The surface this antibody covers is built from helices and loops, with exposed leucines, an isoleucine and a proline lying beside a run of acidic, basic and polar side chains. It belongs to a response regulator receiver domain-containing protein from Aquimarina.

Here is the target: MAPQLRNNLKFLLIDDSKATNFFNKVMIEKVATPKDLKIAVNGLDALNILNLPYIPDLIFLDINMPVMDGWEFLKEFQKLDTRFKNVSIMIMLGVELPLEKKVLIHTIPNVKGCTGKMLTRDIIQNVIARLNDSTLTGLDNTTSGC

And here is the starting antibody Fv: VH: QVQLLESGAELARPGASVKLSCKASGYTFKYYWMQWVRQRPGQGLEWIGAILPATGQTRYSQKFKGKATLTADTSSSTASMQLSSLASEDSAVYYCARIDGDMNYWGQGTSVTVSS VL: DIQMTQSPSSLSASLGGKVTITCKANQDLDKFLAWYQHKPGKGPRLLIYYADSRKSGISSRFSGSGSGRDYSFSISNLEPEDAATYYCLQEESTFLTFGGGTKLEIK

Here is the predicted structure of the unmutated complex.
Amino acid sequence: MAPQLRNNLKFLLIDDSKATNFFNKVMIEKVATPKDLKIAVNGLDALNILNLPYIPDLIFLDINMPVMDGWEFLKEFQKLDTRFKNVSIMIMLGVELPLEKKVLIHTIPNVKGCTGKMLTRDIIQNVIARLNDSTLTGLDNTTSGC
Amino acid sequence: QVQLLESGAELARPGASVKLSCKASGYTFKYYWMQWVRQRPGQGLEWIGAILPATGQTRYSQKFKGKATLTADTSSSTASMQLSSLASEDSAVYYCARIDGDMNYWGQGTSVTVSS
Amino acid sequence: DIQMTQSPSSLSASLGGKVTITCKANQDLDKFLAWYQHKPGKGPRLLIYYADSRKSGISSRFSGSGSGRDYSFSISNLEPEDAATYYCLQEESTFLTFGGGTKLEIK
Repeated sequence: MAPQLRNNLKFLLIDDSKATNFFNKVMIEKVATPKDLKIAVNGLDALNILNLPYIPDLIFLDINMPVMDGWEFLKEFQKLDTRFKNVSIMIMLGVELPLEKKVLIHTIPNVKGCTGKMLTRDIIQNVIARLNDSTLTGLDNTTSGC
Repeated sequence: QVQLLESGAELARPGASVKLSCKASGYTFKYYWMQWVRQRPGQGLEWIGAILPATGQTRYSQKFKGKATLTADTSSSTASMQLSSLASEDSAVYYCARIDGDMNYWGQGTSVTVSS
Repeated sequence: DIQMTQSPSSLSASLGGKVTITCKANQDLDKFLAWYQHKPGKGPRLLIYYADSRKSGISSRFSGSGSGRDYSFSISNLEPEDAATYYCLQEESTFLTFGGGTKLEIK
């Protein structure tokens, strides 16, 4: 398998932890060579970045945040126009979601799955590879790791 | 339906101040920038500034710094613009708008006339 | 500040014809440019956003194109209702900038 990842992707990291954001930023920069990478510290900050405008290819979203949490963010994200229809969202979790939340994210086409809060090389490579392969989607990506 | 309803026409003397309002409905007012735009008679559209109601953060065109002051009241979903030290060149139609791609909504416009 | 140069400032065209209006920016807009129609006594109406995306409900007679610093807007099969002033608007920044406008007359 070729290890080369696309180096023109735009990222948005959404997490209220400075330490998590710093770690994840460094890992994405090392693995993916992003075209651009922006950091939001809560859902409102993220919404403002998107409406600057900024249209990322991939969002990594933490749920528990002040001001606007990840659930509120997802609700507002679904109201954005068709410029955002191809944005992929990975939810960053420390624990498995309750069943009702798993059902909720299945209704959100942009959510492609869940991952741990610390983005390893393997996680980043796997997520990017799945984004590039529109003909080979994993079974039920929204429940993977959720 | 999204609706932006602006306050009524204003007539003022030079040196006075006026406050225009814009009441929003049909979307989550506090999360999205509200823009203000004017058109003087025979002139093009001019961007004045914007406010994010949830934080009170503002942006102003350099031309309108000191002239326009933007505020927002999230409890009434109302954005306001105060125009100070009015002069004849401030006579115009003033619009509020939400400008977020396809999510594009405009008020009906408020006429401000400044005459001695 | 982003500067917008819109051309021409006015033009006159026949029913059923086609017109093209241009906007040039002093920096790359990454397609964050919109086109508006404005008639006296009404609020501006969005036609095209993101350079080439038609607003929901807008006739396919209106089209936009461009990238980088150079953008174009066209109206085909002109109708009497198309008489208006047209504006480009850059949305690349939270400090918005309108073009100078193009007044279109239908003869």

Every structure and binding effect we discuss is a model's prediction, and none is an experimental finding. Residues marked HC or LC belong to the antibody's heavy or light chain, numbered sequentially along each, and unmarked residues belong to the target. Each variant is compared with the parent, the best design up to that point.

At the outset, CDR-H1 gathers around E76, CDR-H2 lies over L44 and N48, and CDR-H3 meets D81. The light chain covers L52, P53, I55, T82 and R83.

We begin in CDR-H3 with HC D100->S, and predicted binding is improved. The aspartate only grazes N51, D81 and R83, whereas the serine hydrogen-bonds to D81 and R83. A small neutral hydroxyl can serve both an acid and a base, and it probably helps to remove a negative charge from beside D81. Elsewhere, HC D102 lets go of D81, while CDR-H1 gains hydrogen bonds to K79 and the E76 backbone. This variant becomes the parent.

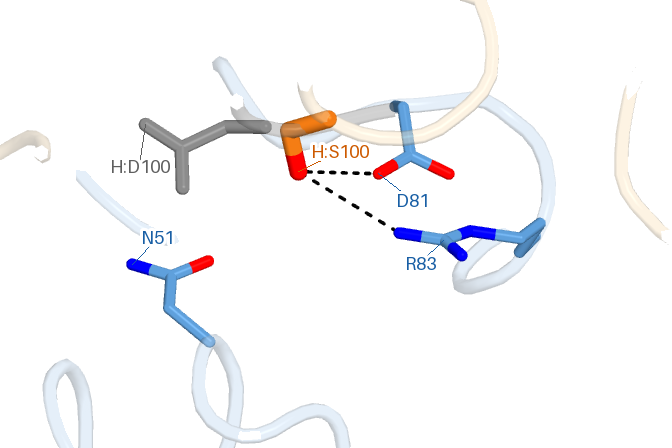
HC D100->S beside N51, D81 and R83, with the old side chain in gray, the new one in orange and target residues in blue. Only one of the repeated predictions is pictured each time, with dashes for its possible hydrogen bonds; the text goes by what most predictions agree on, which may be fewer bonds.

With HC L52->M, in CDR-H2, predicted binding is essentially unchanged. The leucine brushes N48, and the methionine makes no lasting contact. LC E91 gains a salt bridge to R83, but CDR-H1 loses part of its hold on E76, so the shifts may cancel. We keep the parent.

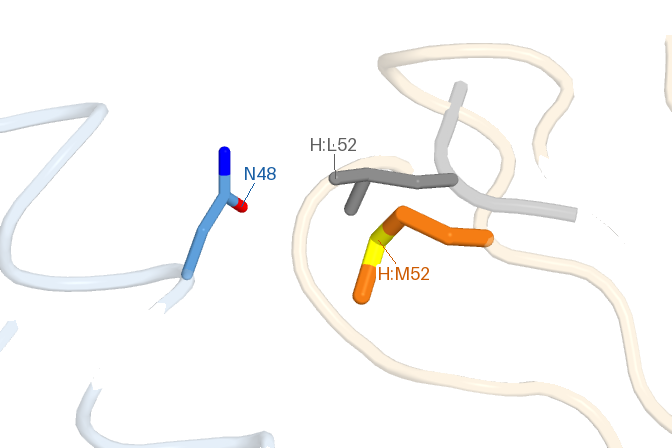
HC L52->M, shown with the target's N48.

The combination HC T28->H + HC D102->Q + LC Y49->K is expected to be a much weaker binder. In the parent, HC T28 hydrogen-bonds to E76 and K79. HC D102 and the framework residue LC Y49 both hydrogen-bond to T82, and the tyrosine also rests against R83. The variant cannot be placed reliably on the target. A lysine near R83 could be repelled, but we cannot assign blame to any single replacement.

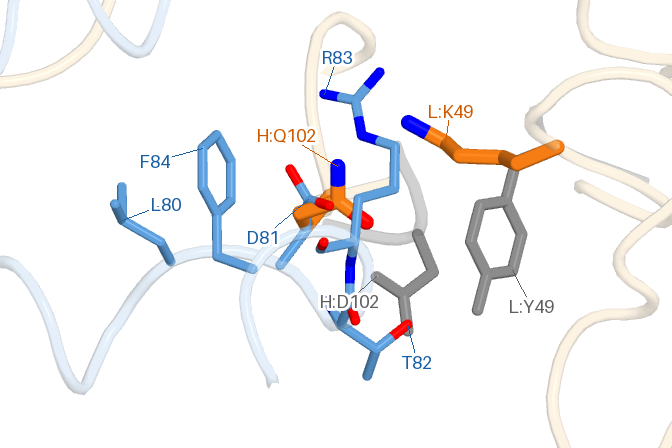
HC D102->Q and LC Y49->K laid onto the parent's pose, with L80, D81, T82, R83 and F84.

HC T28->N + LC F32->W + LC E92->W is predicted to diminish binding sharply. It alters the hydroxyl that reaches E76 and K79, the CDR-L1 ring lying on P53 and I55, and a CDR-L3 glutamate at the fringe of L52 and P53. The tryptophans may crowd that patch, although without a dependable model of the complex this is a guess.

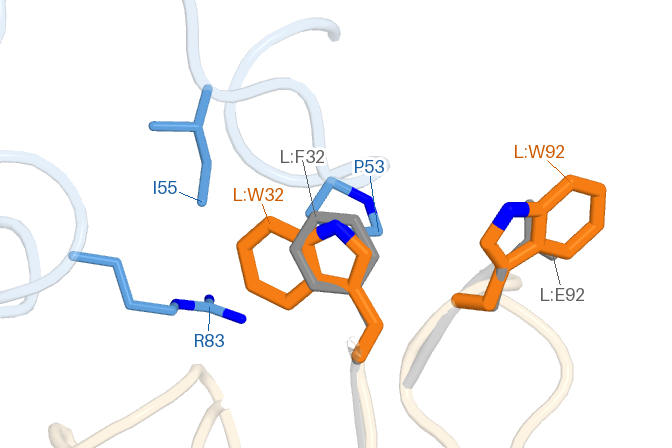
LC F32->W and LC E92->W laid onto the parent's pose, near P53, I55 and R83.

For HC Y31->L + LC E91->Y + LC E92->M, predicted binding is greatly reduced. The parent's HC Y31 spreads across L44, L47, M68 and E76, while the CDR-L3 glutamates hardly reach the target. Losing that broad ring is a plausible cause, but the replacements come together and the variant's position is uncertain. The parent stays.

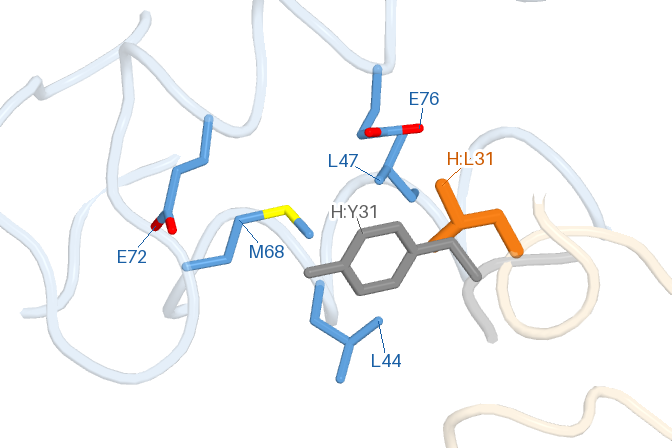
HC Y31->L among L44, L47, M68, E72 and E76.

Back in CDR-H3, HC M103->K is expected to be a stronger binder. Methionine and lysine both lie against L80 and D81, so the contacts alone do not explain the gain. Lysine keeps a long hydrocarbon stem and adds a positive charge near D81, which may help even though no salt bridge appears. We carry it forward with HC S100.

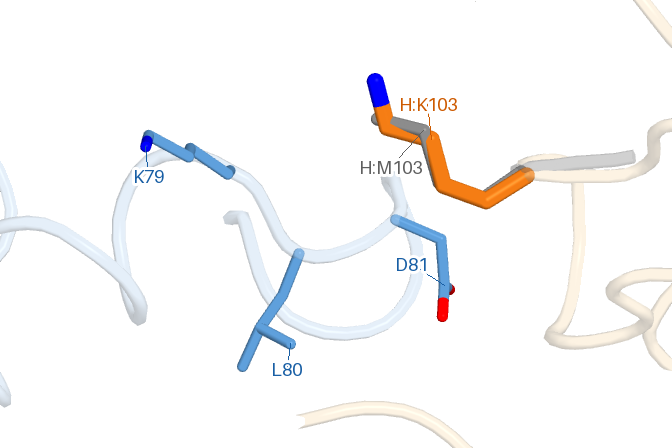
HC M103->K next to K79, L80 and D81.

Next comes HC K103->R + LC F32->W + LC S93->V, where predicted binding is reduced. The arginine keeps L80 and D81 and adds hydrogen bonds to the backbone of K79 and L80. The tryptophan extends the phenylalanine's footprint to L52 and Y54. The valine, replacing a serine that scarcely meets the target, touches N51 and forms a backbone hydrogen bond with it. Meanwhile, LC T94 loses its hold on L52. The new contacts evidently fail to compensate for whatever is disturbed, and we leave this variant behind.

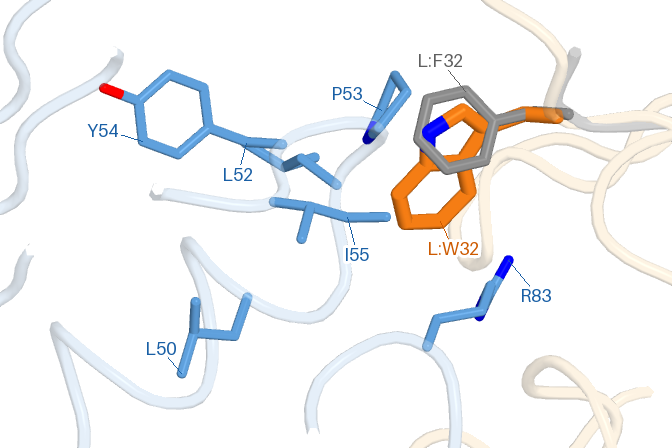
LC F32->W with L50, L52, P53, Y54, I55 and R83.

HC Y32->R leaves predicted binding about where it was. The CDR-H1 tyrosine hydrogen-bonds to the side chain and backbone of E76 and leans on L80. Arginine keeps the backbone bond and forms a salt bridge with E76, but gives up L80, while HC W33 picks up N51. It looks like an even trade, and the tyrosine stays.

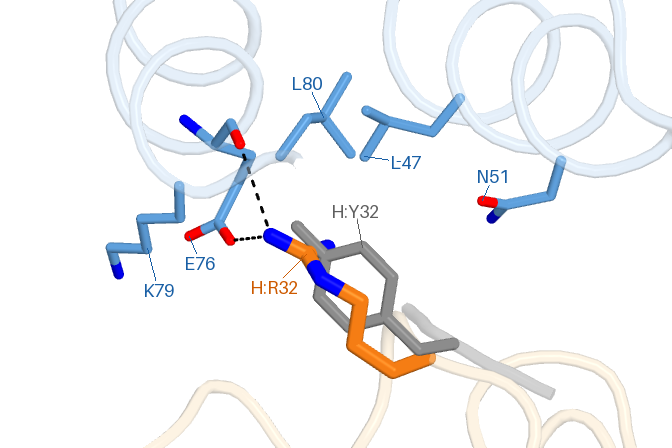
HC Y32->R with L47, N51, E76, K79 and L80.

In CDR-L1, LC D30->L is predicted to diminish binding. The aspartate has only a glancing contact with K10, and the leucine has no stable partner. Opposite charges attract without close contact, so the acid may contribute more than its slight touch suggests. We retain it.

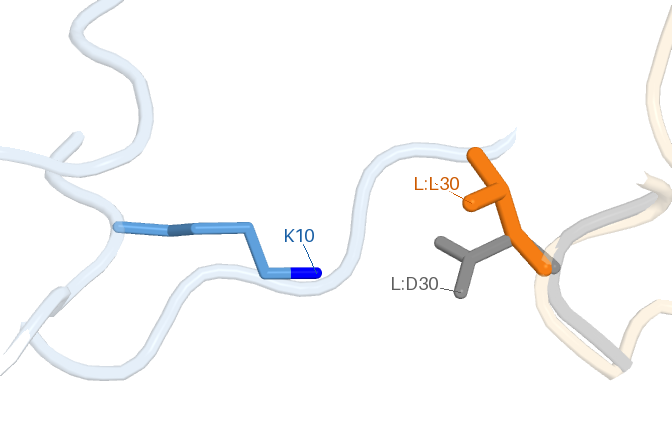
LC D30->L and the target's K10.

With HC K103->S + LC Y49->L + LC S93->D, we expect a far weaker binder. These replacements remove the lysine along L80 and D81 and the tyrosine at T82 and R83, and put an acid at the edge of L52 and P53. No trustworthy arrangement emerges, and their separate effects remain unknown.

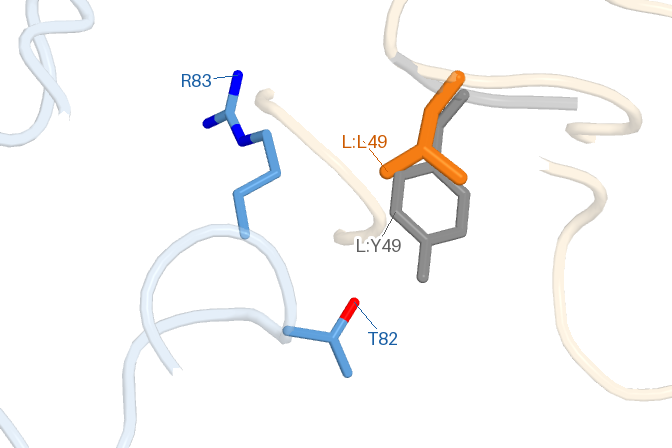
LC Y49->L beside T82 and R83.

Now take LC F32->W alone: predicted binding is severely reduced. Both rings contact P53, I55 and R83, and the differences show up in the heavy chain. HC S100 loses its hydrogen bond to R83, HC D102 loses one to T82, and HC Y32 leaves L80, despite new contacts with E72, E76 and N48. The larger ring probably shifts how the whole antibody sits. It may also have hurt the earlier combinations containing it, though the milder loss alongside HC R103 and LC V93 shows that context matters.

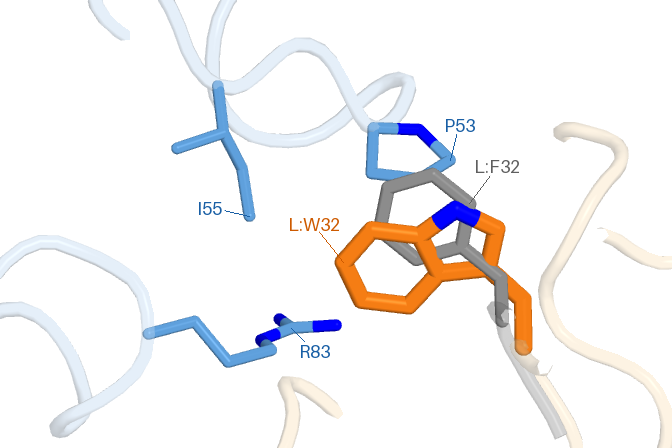
LC F32->W against P53, I55 and R83.

LC Y50->D, in CDR-L2, is expected to be a weaker binder. The tyrosine lies across I55 and R83, while the aspartate forms a salt bridge with R83 and abandons I55. LC Y49 also slips off R83, and LC T94 loses its backbone hydrogen bond to L52. An exposed charge pair seems a poor substitute for the ring's coverage, so we keep the tyrosine.

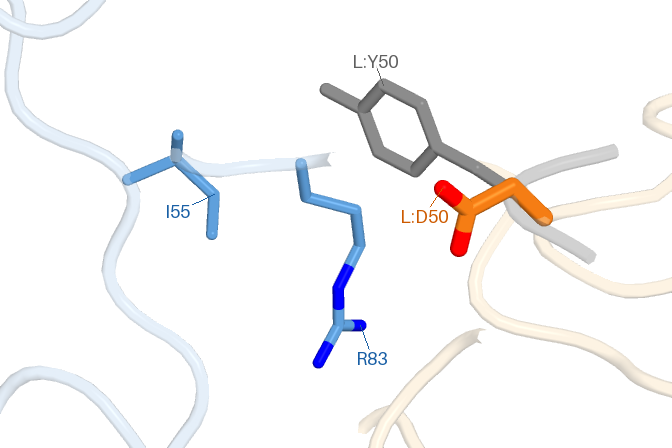
LC Y50->D with I55 and R83.

HC G101->Y is predicted to diminish binding drastically. This CDR-H3 glycine lies just within reach of D81 and R83, and with tyrosine there the complex has no reliable placement. There may be no room for a ring, or the loop may need a backbone shape that glycine adopts easily. The parent stands.

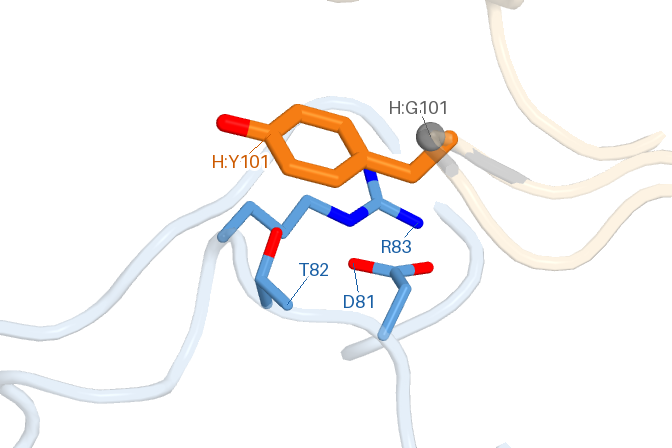
HC G101->Y near D81, T82 and R83.

When we make HC Y31->P, predicted binding is reduced. Proline still touches L44 and L47 and makes a backbone hydrogen bond to N51. It loses the tyrosine's contact with M68 and E76, however, along with the hydrogen bond to E72, and the light chain loosens at I55 and L52. The tyrosine's reach appears to matter, and it stays.

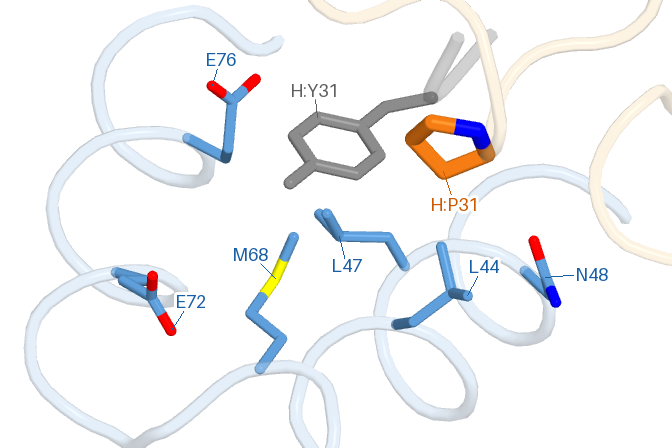
HC Y31->P with L44, L47, N48, M68, E72 and E76.

HC T28->S + HC T55->I + LC E92->K is predicted to boost binding. The serine preserves the hydrogen bonds to E76 and K79, without the threonine's additional packing against E76. Like the residues they replace, the isoleucine only skims L44 and N48, and the lysine only skims L52 and P53. HC Y32 loses a hydrogen bond to E76, and LC T94 loses one to L52. The contacts do not account for this gain, and no single replacement can claim it. We carry all three forward.

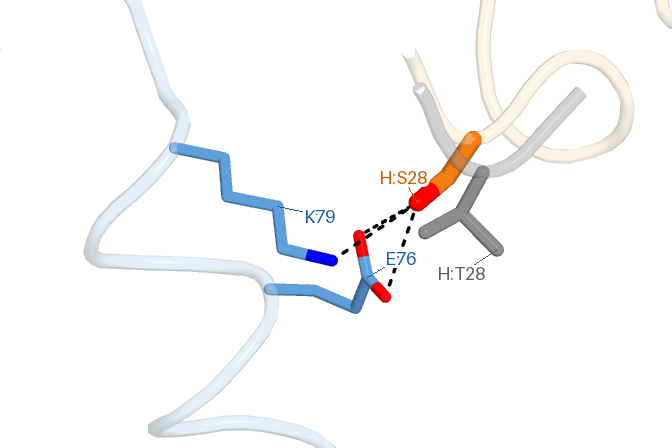
HC T28->S beside E76 and K79.

That gives the best design overall: VH: QVQLLESGAELARPGASVKLSCKASGYSFKYYWMQWVRQRPGQGLEWIGAILPAIGQTRYSQKFKGKATLTADTSSSTASMQLSSLASEDSAVYYCARISGDKNYWGQGTSVTVSS VL: DIQMTQSPSSLSASLGGKVTITCKANQDLDKFLAWYQHKPGKGPRLLIYYADSRKSGISSRFSGSGSGRDYSFSISNLEPEDAATYYCLQEKSTFLTFGGGTKLEIK

It carries HC T28->S + HC T55->I + HC D100->S + HC M103->K + LC E92->K. It is expected to be a much stronger binder than the starting antibody, and its interface is modelled with confidence.

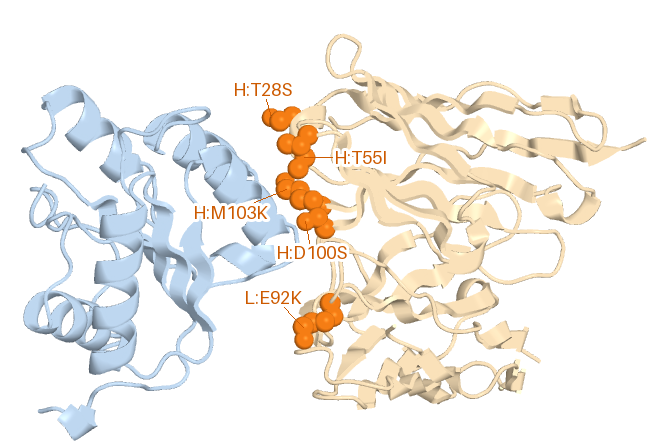
The whole final complex, with the target in pale blue, the binder in pale orange and side chains that differ from the start as orange spheres.

So what does this target want? Around D81 and R83, the predictions favor a small hydroxyl at HC 100, glycine at HC 101 and lysine at HC 103. Over the nonpolar patches, they favor tyrosine at HC 31 for L44, L47 and M68, phenylalanine at LC 32 for P53 and I55, and tyrosine at LC 50 for I55 and R83. They also favor an acid at LC 30, which forms a salt bridge with K10 in the final model.

The best design keeps a hydroxyl at HC 28 for E76 and K79, and has HC D102 and LC Y49 bonding to T82, although none of these positions is tested alone. HC 32 accepts arginine and HC 52 accepts methionine with little predicted change.

The predictions argue against extra bulk at LC 32 or HC 101, against proline at HC 31, and against giving up the ring at LC 50 for a salt bridge. On this surface, a new contact has to be weighed against what the rest of the interface loses.